# Mutating a nanobody against a MerR family regulator

A helical surface on which arginines lie among acidic and small nonpolar side chains poses a chemical problem: a binder must cover the nonpolar patches while accommodating charges of both signs. The target here was such a surface on a MerR family transcriptional regulator from Salinisphaera, and the binder was a nanobody. All structures and effects on binding were computed, not measured.

Target sequence: MSDIHAPSLVCEHLPGDHTVSLGQLARACDMHAEWIIELVEHGVIEPAARHRGPQDVTVWYFSTTHLVRARRAARLHRDLAVNTPGLALALELMDEITTLRAELDATRERTPPASARD

Starting nanobody: EVQLVESGGGLVQPGGSLRLSCVGSGRTDDISVMGWYRQAPGQEPEFLARIDIYGNIKYADSVKGRFTISRDLAKSTVYLQMDYLKPEDTAVYYCNARTLFEDGPAWGQGTQVTVSS

Co-folded model of the target and the binder:
């Protein structure tokens, strides 16, 4: 398995419950690795980064959360032809809407579906 | 659209524990938030917990410290670990999920939890 699809990224060493490689991310989005790098550069996803190795290369560590967010970005990019700065804004707004709606559910939603209430 | 199926309910003695699971299927990539509610007969539904795709969690005060929500994003699954169960926790427990592209949450069918000796 190759972990060198872009600037020396190594996901195997990240502590935690799940580690996603740059290649896996690009494949899941049906996009090239360069597009994932652009997402990172514009702050659409913010992986953990370390410098290590004899060449002092940057190592990015991706999570499952980054995978989900990148796939959402890919859908917006394909569906709306939004450039990467626009993706950053759109995803922030959608996150806020989701949070606000979930808060409303917790205060308004008093009744599960009727079939579940007998 | 997203379909949700709860499991893990049952009969348990006071002080016992149960772990509920809720598995999503369908367009699960669109899920932003998953949560748990419960409803006892003759009572209003009660919010228990929610977790978003970033791991941000909220609990109702009534269950804080006893219930723990967690998730497995790869399996589109959310869990509710319930410890130190009391008779007043007896209810039908429901999972829900929100997506950006739907007006309201999707709901599961519910799973019965009964706390009795």
């Amino acid at each position: 398995m190759s972990d060198i699809h872009a600037p020396s990224l190594v996901c195997e060493h990240l502590p935690g419950d799940h580690t996603v490689s740059l290649g896996q991310l690009a494949r899941a989005c049906d996009m090239h690795a360069e597009w994932i790098i652009e997402l990172v550069e514009h702050g659409v996803i913010e992986p953990a980064a370390r410098h290590r190795g004899p060449q002092d290369v940057t190592v990015w560590y991706f999570s499952t959360t980054h995978l989900v967010r990148a796939r959402r970005a890919a859908r917006l990019h394909r569906d709306l032809a939004v450039n990467t700065p626009g993706l950053a804004l759109a995803l922030e707004l959608m996150d806020e809407i989701t949070t606000l709606r979930a808060e409303l559910d917790a205060t308004r939603e008093r009744t599960p579906p009727a079939s579940a209430r007998d | 659209e997203v379909q949700l199926v709860e499991s893990g309910g049952g009969l348990v003695q006071p002080g016992g524990s149960l772990r509920l699971s809720c598995v999503g299927s369908g367009r699960t990539d669109d899920i932003s938030v998953m949560g748990w509610y419960r409803q006892a007969p003759g009572q209003e539904p009660e919010f228990l917990a929610r977790i978003d795709i970033y791991g941000n969690i909220k609990y109702a005060d009534s269950v804080k410290g006893r219930f723990t929500i967690s998730r497995d994003l790869a399996k589109s699954t959310v869990y509710l670990q319930m410890d130190y169960l009391k008779p007043e926790d007896t209810a039908v427990y429901y999972c829900n999920a929100r997506t950006l592209f739907e007006d309201g949450p999707a709901w599961g069918q519910g799973t019965q939890v009964t706390v009795s000796s």

Numbering is sequential along each chain, without an antibody scheme. Mutations always refer to the nanobody, and each trial was built on and compared with the best design so far.

Trial 1. Ile31Thr in CDR1 and Arg50Trp in CDR2 were predicted to stabilize the complex and were carried forward. Position 31 kept its backbone hydrogen bond to target Arg72. Arg50 had lain against target Ala102 and Glu103, and the broader indole also reached Thr99. That extra packing may have helped, although the mutations were not separated.

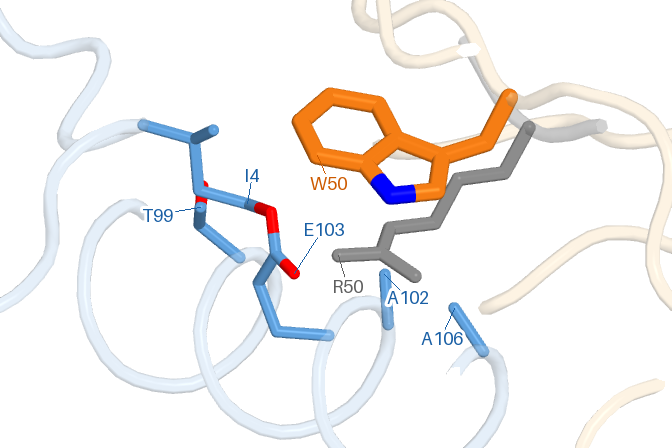
Arg50Trp near target Thr99, Ala102 and Glu103, with the old side chain gray, the new one orange and target residues blue. Each close-up shows one of several predicted models, with close polar atoms joined by dashes; a bond that most other predictions lack is treated as absent in the text.

Trial 2. With Tyr54Glu in CDR2 and Phe101Trp in CDR3, predicted affinity decreased, and both were dropped. Tyr54 had packed against target Thr65 and Asp95 and hydrogen-bonded to Arg69 and Asp95. Glutamate paired with that arginine but brought negative charge beside the aspartate. Trp101 kept target Leu76 while losing the phenylalanine's contacts with Arg75 and Met94.

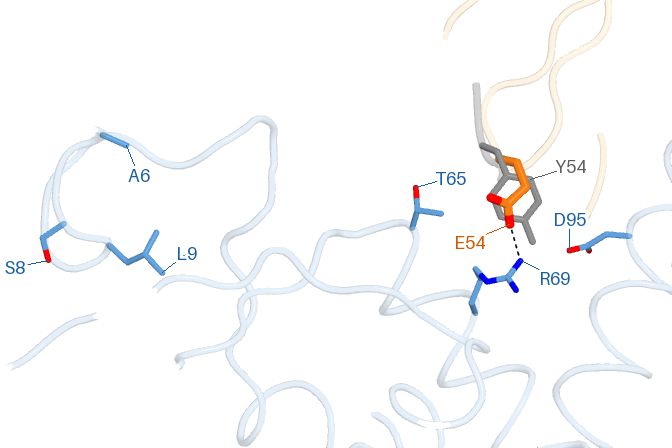
Tyr54Glu with target Thr65, Arg69 and Asp95.

Trial 3. Ser32Arg in CDR1 and Leu100Glu in CDR3 ranked far lower and were discarded. Ser32 had hydrogen-bonded to target Arg72 and touched Thr98, while Leu100 had rested on target Arg72 and Met94. No reliable binding mode emerged. A bulky cation beside an arginine and a carboxylate against methionine were both plausible liabilities.

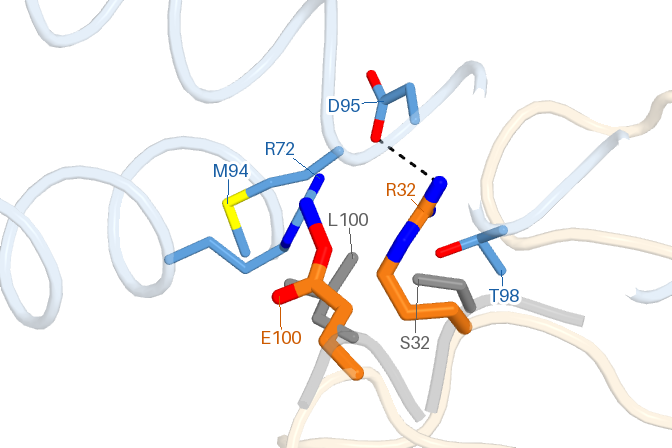
Leu100Glu and Ser32Arg near target Arg72, Met94 and Thr98.

Trial 4. The calculation strongly disfavored Val33Gly in CDR1, Tyr54Lys in CDR2, and Thr99Ile and Asp103Tyr in CDR3, so none was kept. They removed the valine that covered target Thr98 and Ala102, the tyrosine bridging target Arg69 and Asp95, and a salt bridge to target Arg101. Binder Thr99 had made little contact. The resulting complex was too uncertain to apportion blame.

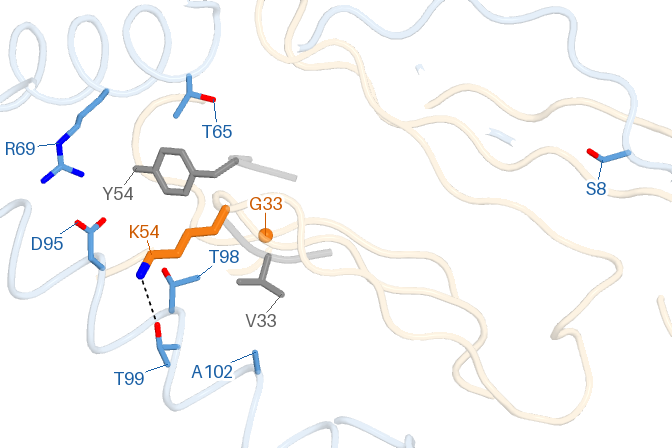
Tyr54Lys and Val33Gly near target Arg69, Asp95, Thr98 and Ala102.

Trial 5. Thr31Ile and Asp103Pro left predicted affinity about the same and were not adopted. Position 31 again held target Arg72 through its backbone, which either side chain allowed. Proline gave up the salt bridge to target Arg101, suggesting that this ion pair contributed little.

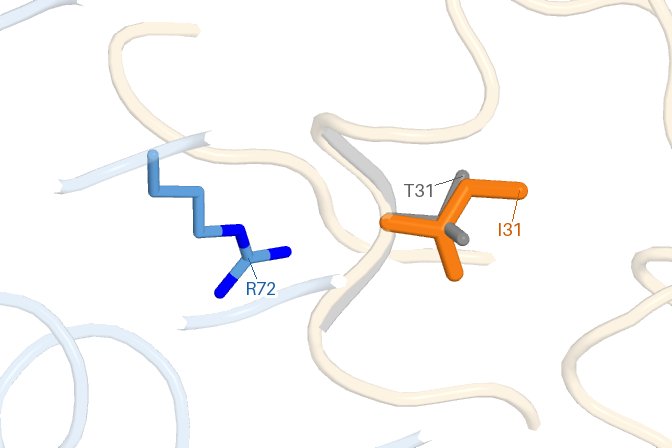
Thr31Ile beside target Arg72.

Trial 6. Ser32Asp, Tyr54Leu, and the CDR3 mutations Arg98Tyr and Phe101Trp gave what was expected to be a much weaker binder, and were rejected. The model could not place it dependably. Leucine could not supply Tyr54's hydrogen bonds, nor tyrosine Arg98's salt bridge to target Asp105, but no single mutation could be held responsible.

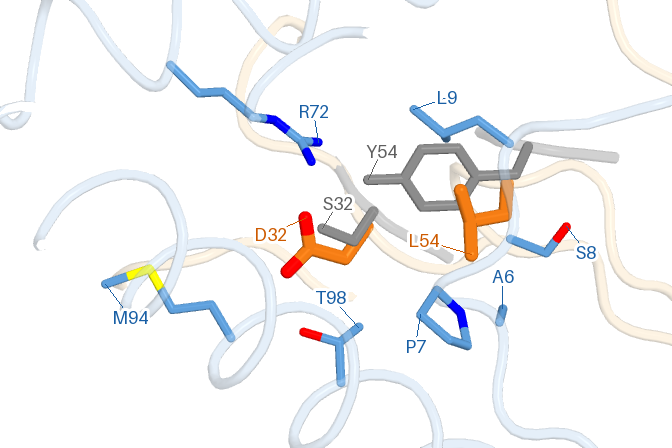
Tyr54Leu and Ser32Asp laid onto the earlier design's pose, near target Leu9, Arg72, Met94 and Thr98.

Trial 7. Trp50Ile and Tyr54Gly were predicted to destabilize the complex greatly and were set aside. CDR2 lost the indole covering target Thr99, Ala102 and Glu103, along with the phenol reaching target Arg69 and Asp95. Removing so much contact surface may explain why no convincing arrangement was found.

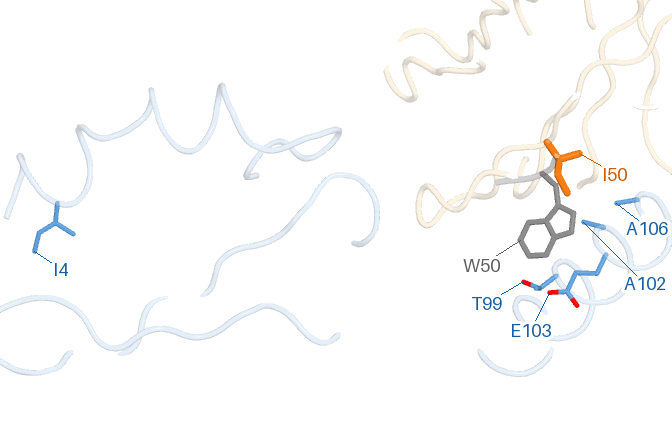
Trp50Ile near target Thr99, Ala102 and Glu103.

Trial 8. Arg27Gln in CDR1 and Arg98Val ranked higher and became the best design so far. Each removed a positive charge near a target arginine, Arg75 and Arg101 respectively. Gln27 made little contact, while Val98 packed against target Thr98, Arg101 and Ala102. Relief of repulsion, with this packing, apparently outweighed the lost salt bridge to target Asp105.

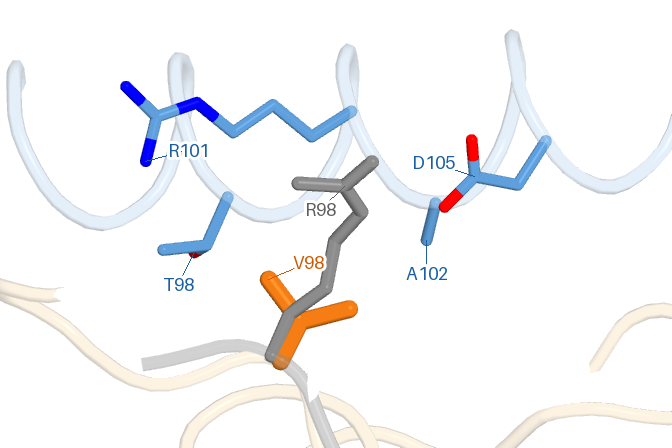
Arg98Val with target Thr98, Arg101, Ala102 and Asp105.

Trial 9. Predicted affinity decreased sharply with Ser32Ala and Tyr54Glu, and neither was retained. Ser32 had rested against target Thr98, and Tyr54 against target Thr65, Arg69 and Asp95. The binding mode became uncertain. Since Glu54 had permitted a defined complex in trial 2, losing the serine hydroxyl may have added to the cost, although the backgrounds differed.

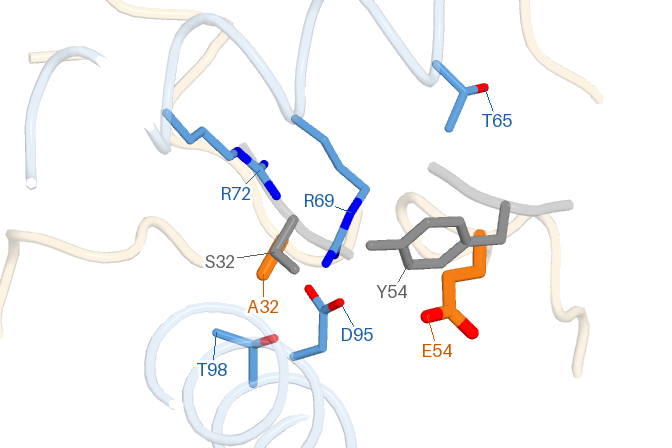
Tyr54Glu and Ser32Ala laid onto the earlier design's pose, near target Arg69, Arg72, Asp95 and Thr98.

Trial 10. Trp50His and Lys58Arg in CDR2, with Val98Tyr and Leu100Phe in CDR3, were favored by the calculation and carried forward. His50 gave up target Thr99 but hydrogen-bonded to Glu103. Arg58 formed a salt bridge with that glutamate, whereas lysine had only grazed the target. Tyr98 covered target Arg101 and Ala102 and hydrogen-bonded to Asp105, engaging the acid without adding positive charge. Phe100 left target Arg72 to pack on Met94 and Ile97, with a backbone hydrogen bond to Arg101. The gain belonged to the set as a whole.

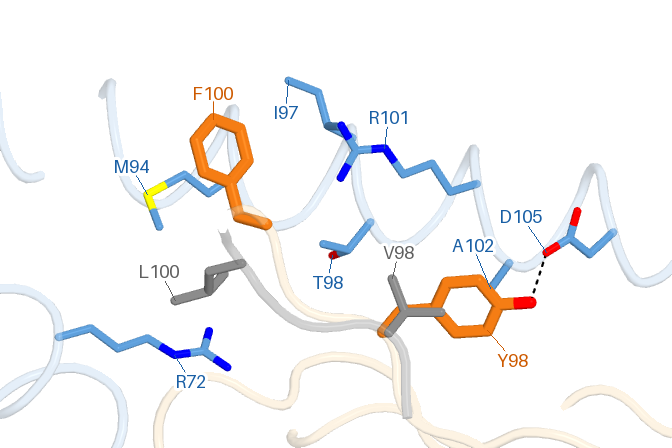
Val98Tyr and Leu100Phe with target Met94, Ile97, Arg101 and Asp105.

Trial 11. The variant carrying Tyr98Asn and Phe100Ile was expected to be a weaker binder and was dropped. The shorter asparagine only skimmed the surface that tyrosine had covered and made no hydrogen bond to target Asp105. Ile100 touched target Arg72 and Met94 but lost Ile97 and the backbone bond to Arg101. The aromatic pair seemed to fill this stretch better.

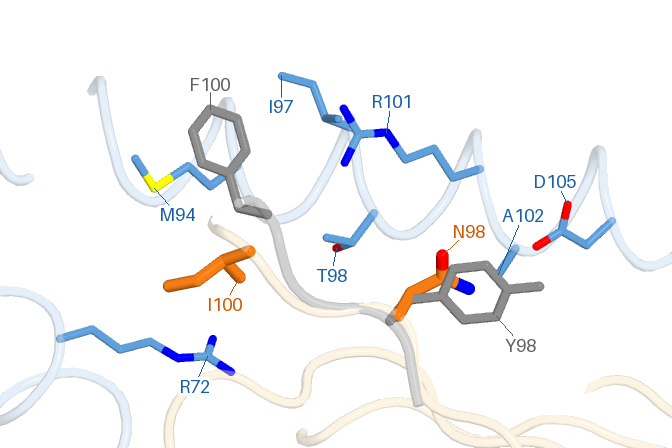
Phe100Ile and Tyr98Asn near target Met94, Ile97, Arg101 and Asp105.

Trial 12. Asp29Asn in CDR1 and Tyr54Arg ranked lower and were not kept. The neutral amide lost the aspartate's salt bridge to target Arg71 and its backbone bond to Arg72. Arg54 paired with target Glu92 in place of the tyrosine's partners, and binder Ile53 lost its hold on target Thr65. The new ion pair apparently did not compensate.

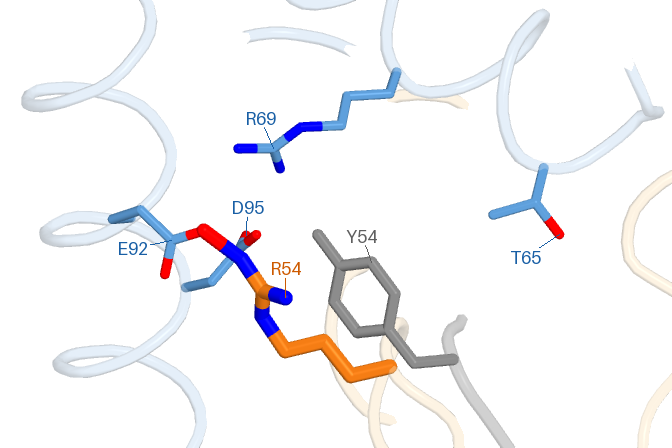
Tyr54Arg with target Thr65, Arg69, Glu92 and Asp95.

Trial 13. Tyr98Val and Phe100Arg were strongly disfavored by the calculation and discarded. Valine touched target Thr98 and Ala102 but could not hydrogen-bond to Asp105. Arg100 still reached target Met94, but placed its charge near Arg72 and Arg75. Because an earlier best design had carried Val98, this repulsion was the likelier source of so large a drop.

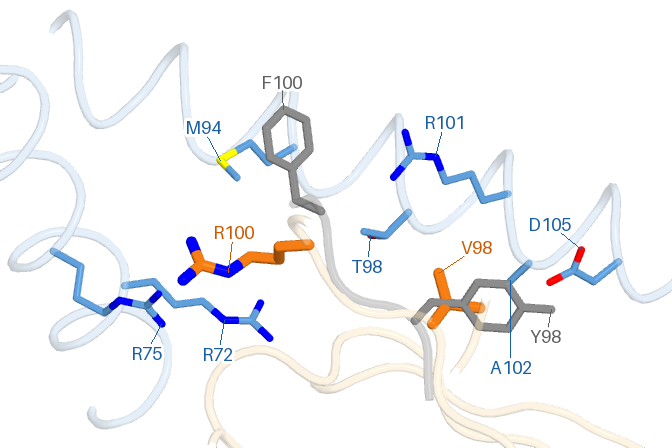
Phe100Arg and Tyr98Val near target Arg72, Arg75, Met94 and Asp105.

Trial 14. His50Arg and Ile53Leu, both in CDR2, ranked about the same, so the best design so far stood. Arg50 touched target Glu103 without the histidine's hydrogen bond or its contact with Ala102. Leu53 preserved the backbone bond to target Thr65 and added packing on Val68. Either both were tolerated or their effects cancelled.

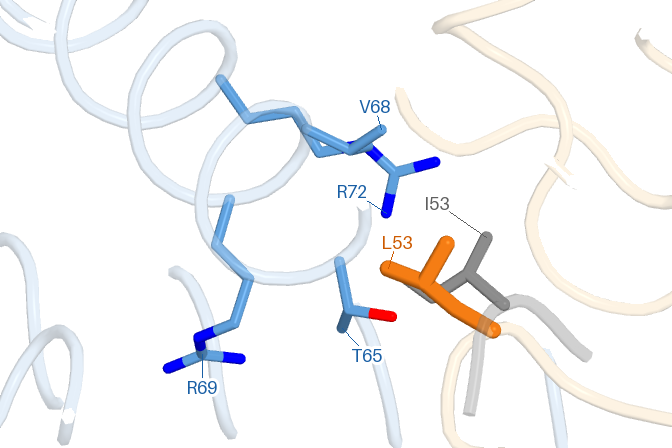
Ile53Leu beside target Thr65 and Val68.

Trial 15. Asp29Gln and Tyr98Lys were predicted to destabilize the complex markedly and were rejected. Like asparagine, glutamine at 29 lost the bonds to target Arg71 and Arg72. Lys98 formed a salt bridge with target Asp105 but gave up the ring's packing on Arg101. As trial 8 had suggested, pairing with that aspartate did not by itself make a cation preferable here.

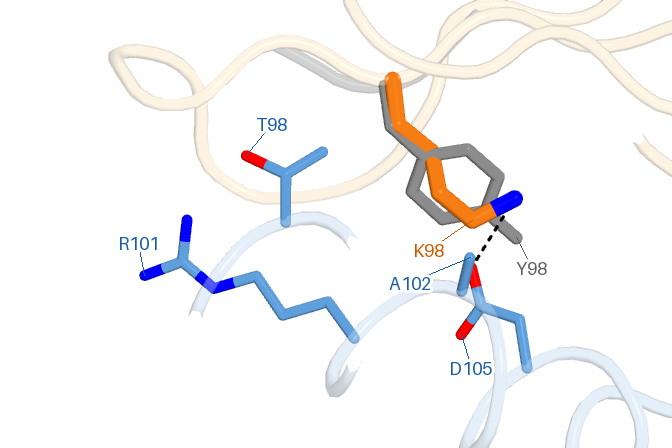
Tyr98Lys with target Arg101, Ala102 and Asp105.

Trial 16. Tyr54Arg with Arg58Trp ranked far lower, and both were left behind. Arg54 again found target Glu92, this time with like charge close to Arg69, and binder Ile53 again lost target Thr65. Trp58 hardly reached target Glu103, and binder His50 lost its hydrogen bond to it. Both ends of CDR2's contact surface thus appeared loosened.

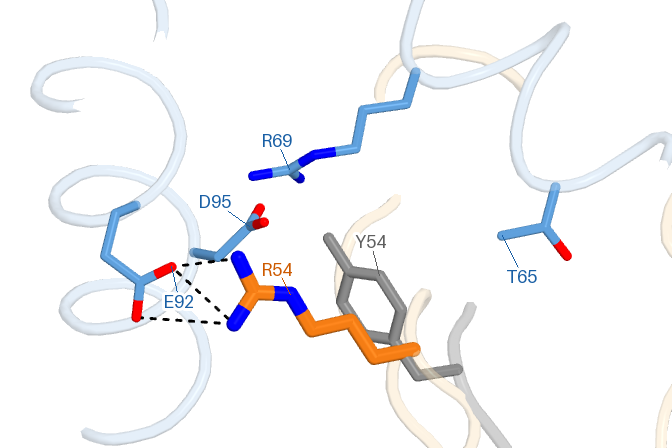
Tyr54Arg near target Thr65, Arg69, Glu92 and Asp95.

Trial 17. With Gln27Trp, Ile53Ser, Thr99Ser and Phe101Tyr, predicted affinity decreased steeply, and none was adopted. Trp27 found no consistent partner, Ser99 remained marginal, and Tyr101 kept the packing on target Met94. Ser53 lost both packing and backbone bonding to target Thr65, while neighboring Tyr54 lost that threonine and its hydrogen bond to target Arg69. An unsettled CDR2 was a plausible cause, though not an isolated one.

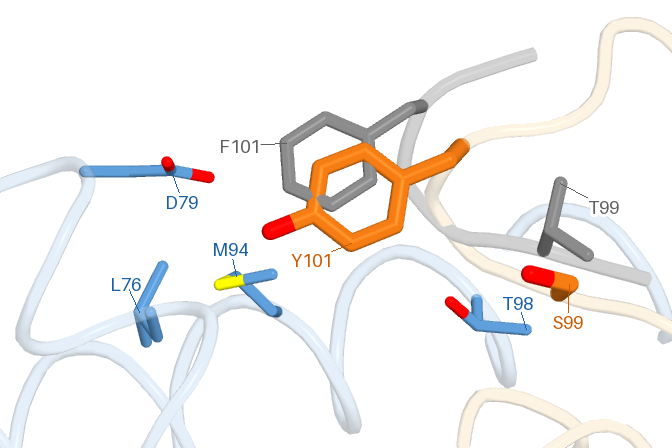
Phe101Tyr and Thr99Ser near target Leu76, Met94 and Thr98.

The best design overall came from trial 10 and carried Arg27Gln, Ile31Thr, Arg50His, Lys58Arg, Arg98Tyr and Leu100Phe. It ranked far higher than the start, with a confidently predicted interface.

Final nanobody: EVQLVESGGGLVQPGGSLRLSCVGSGQTDDTSVMGWYRQAPGQEPEFLAHIDIYGNIRYADSVKGRFTISRDLAKSTVYLQMDYLKPEDTAVYYCNAYTFFEDGPAWGQGTQVTVSS

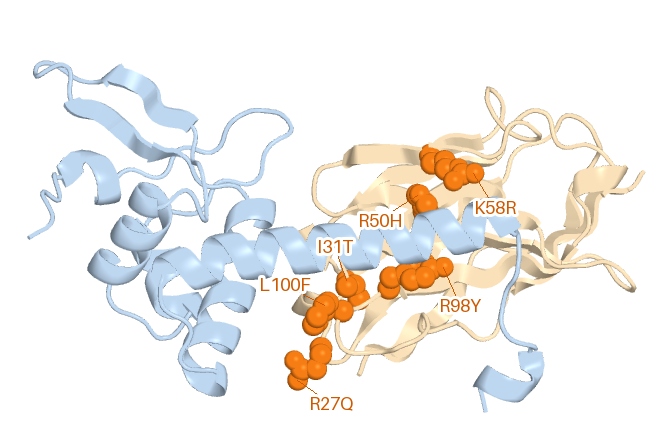
The final complex, with the target pale blue, the binder pale orange and side chains that differ from the start as orange spheres.

The predictions favored a binder that matched this surface patch by patch, although every trial combined mutations, so individual preferences remained inferences. In CDR1, they favored aspartates at 29 and 30 facing target Arg71 and Arg75, and a small serine at 32 beside target Arg72 and Thr98. In CDR2, they favored an aliphatic residue at 53 against target Thr65, tyrosine at 54 bridging target Arg69 and Asp95, and hydrogen-bond donors at 50 and 58 for target Glu103. In CDR3, they favored tyrosine at 98 between target Arg101 and Asp105, and phenylalanine at 100 over target Met94 and Ile97.

The changes to avoid, by the same predictions, were replacing binder Ser32 or Tyr54, neutralizing binder Asp29, and putting positive charge beside the target's arginines. Where opposite target charges lay close together, a neutral tyrosine that could both pack and hydrogen-bond appeared to serve better than a salt bridge to just one of them.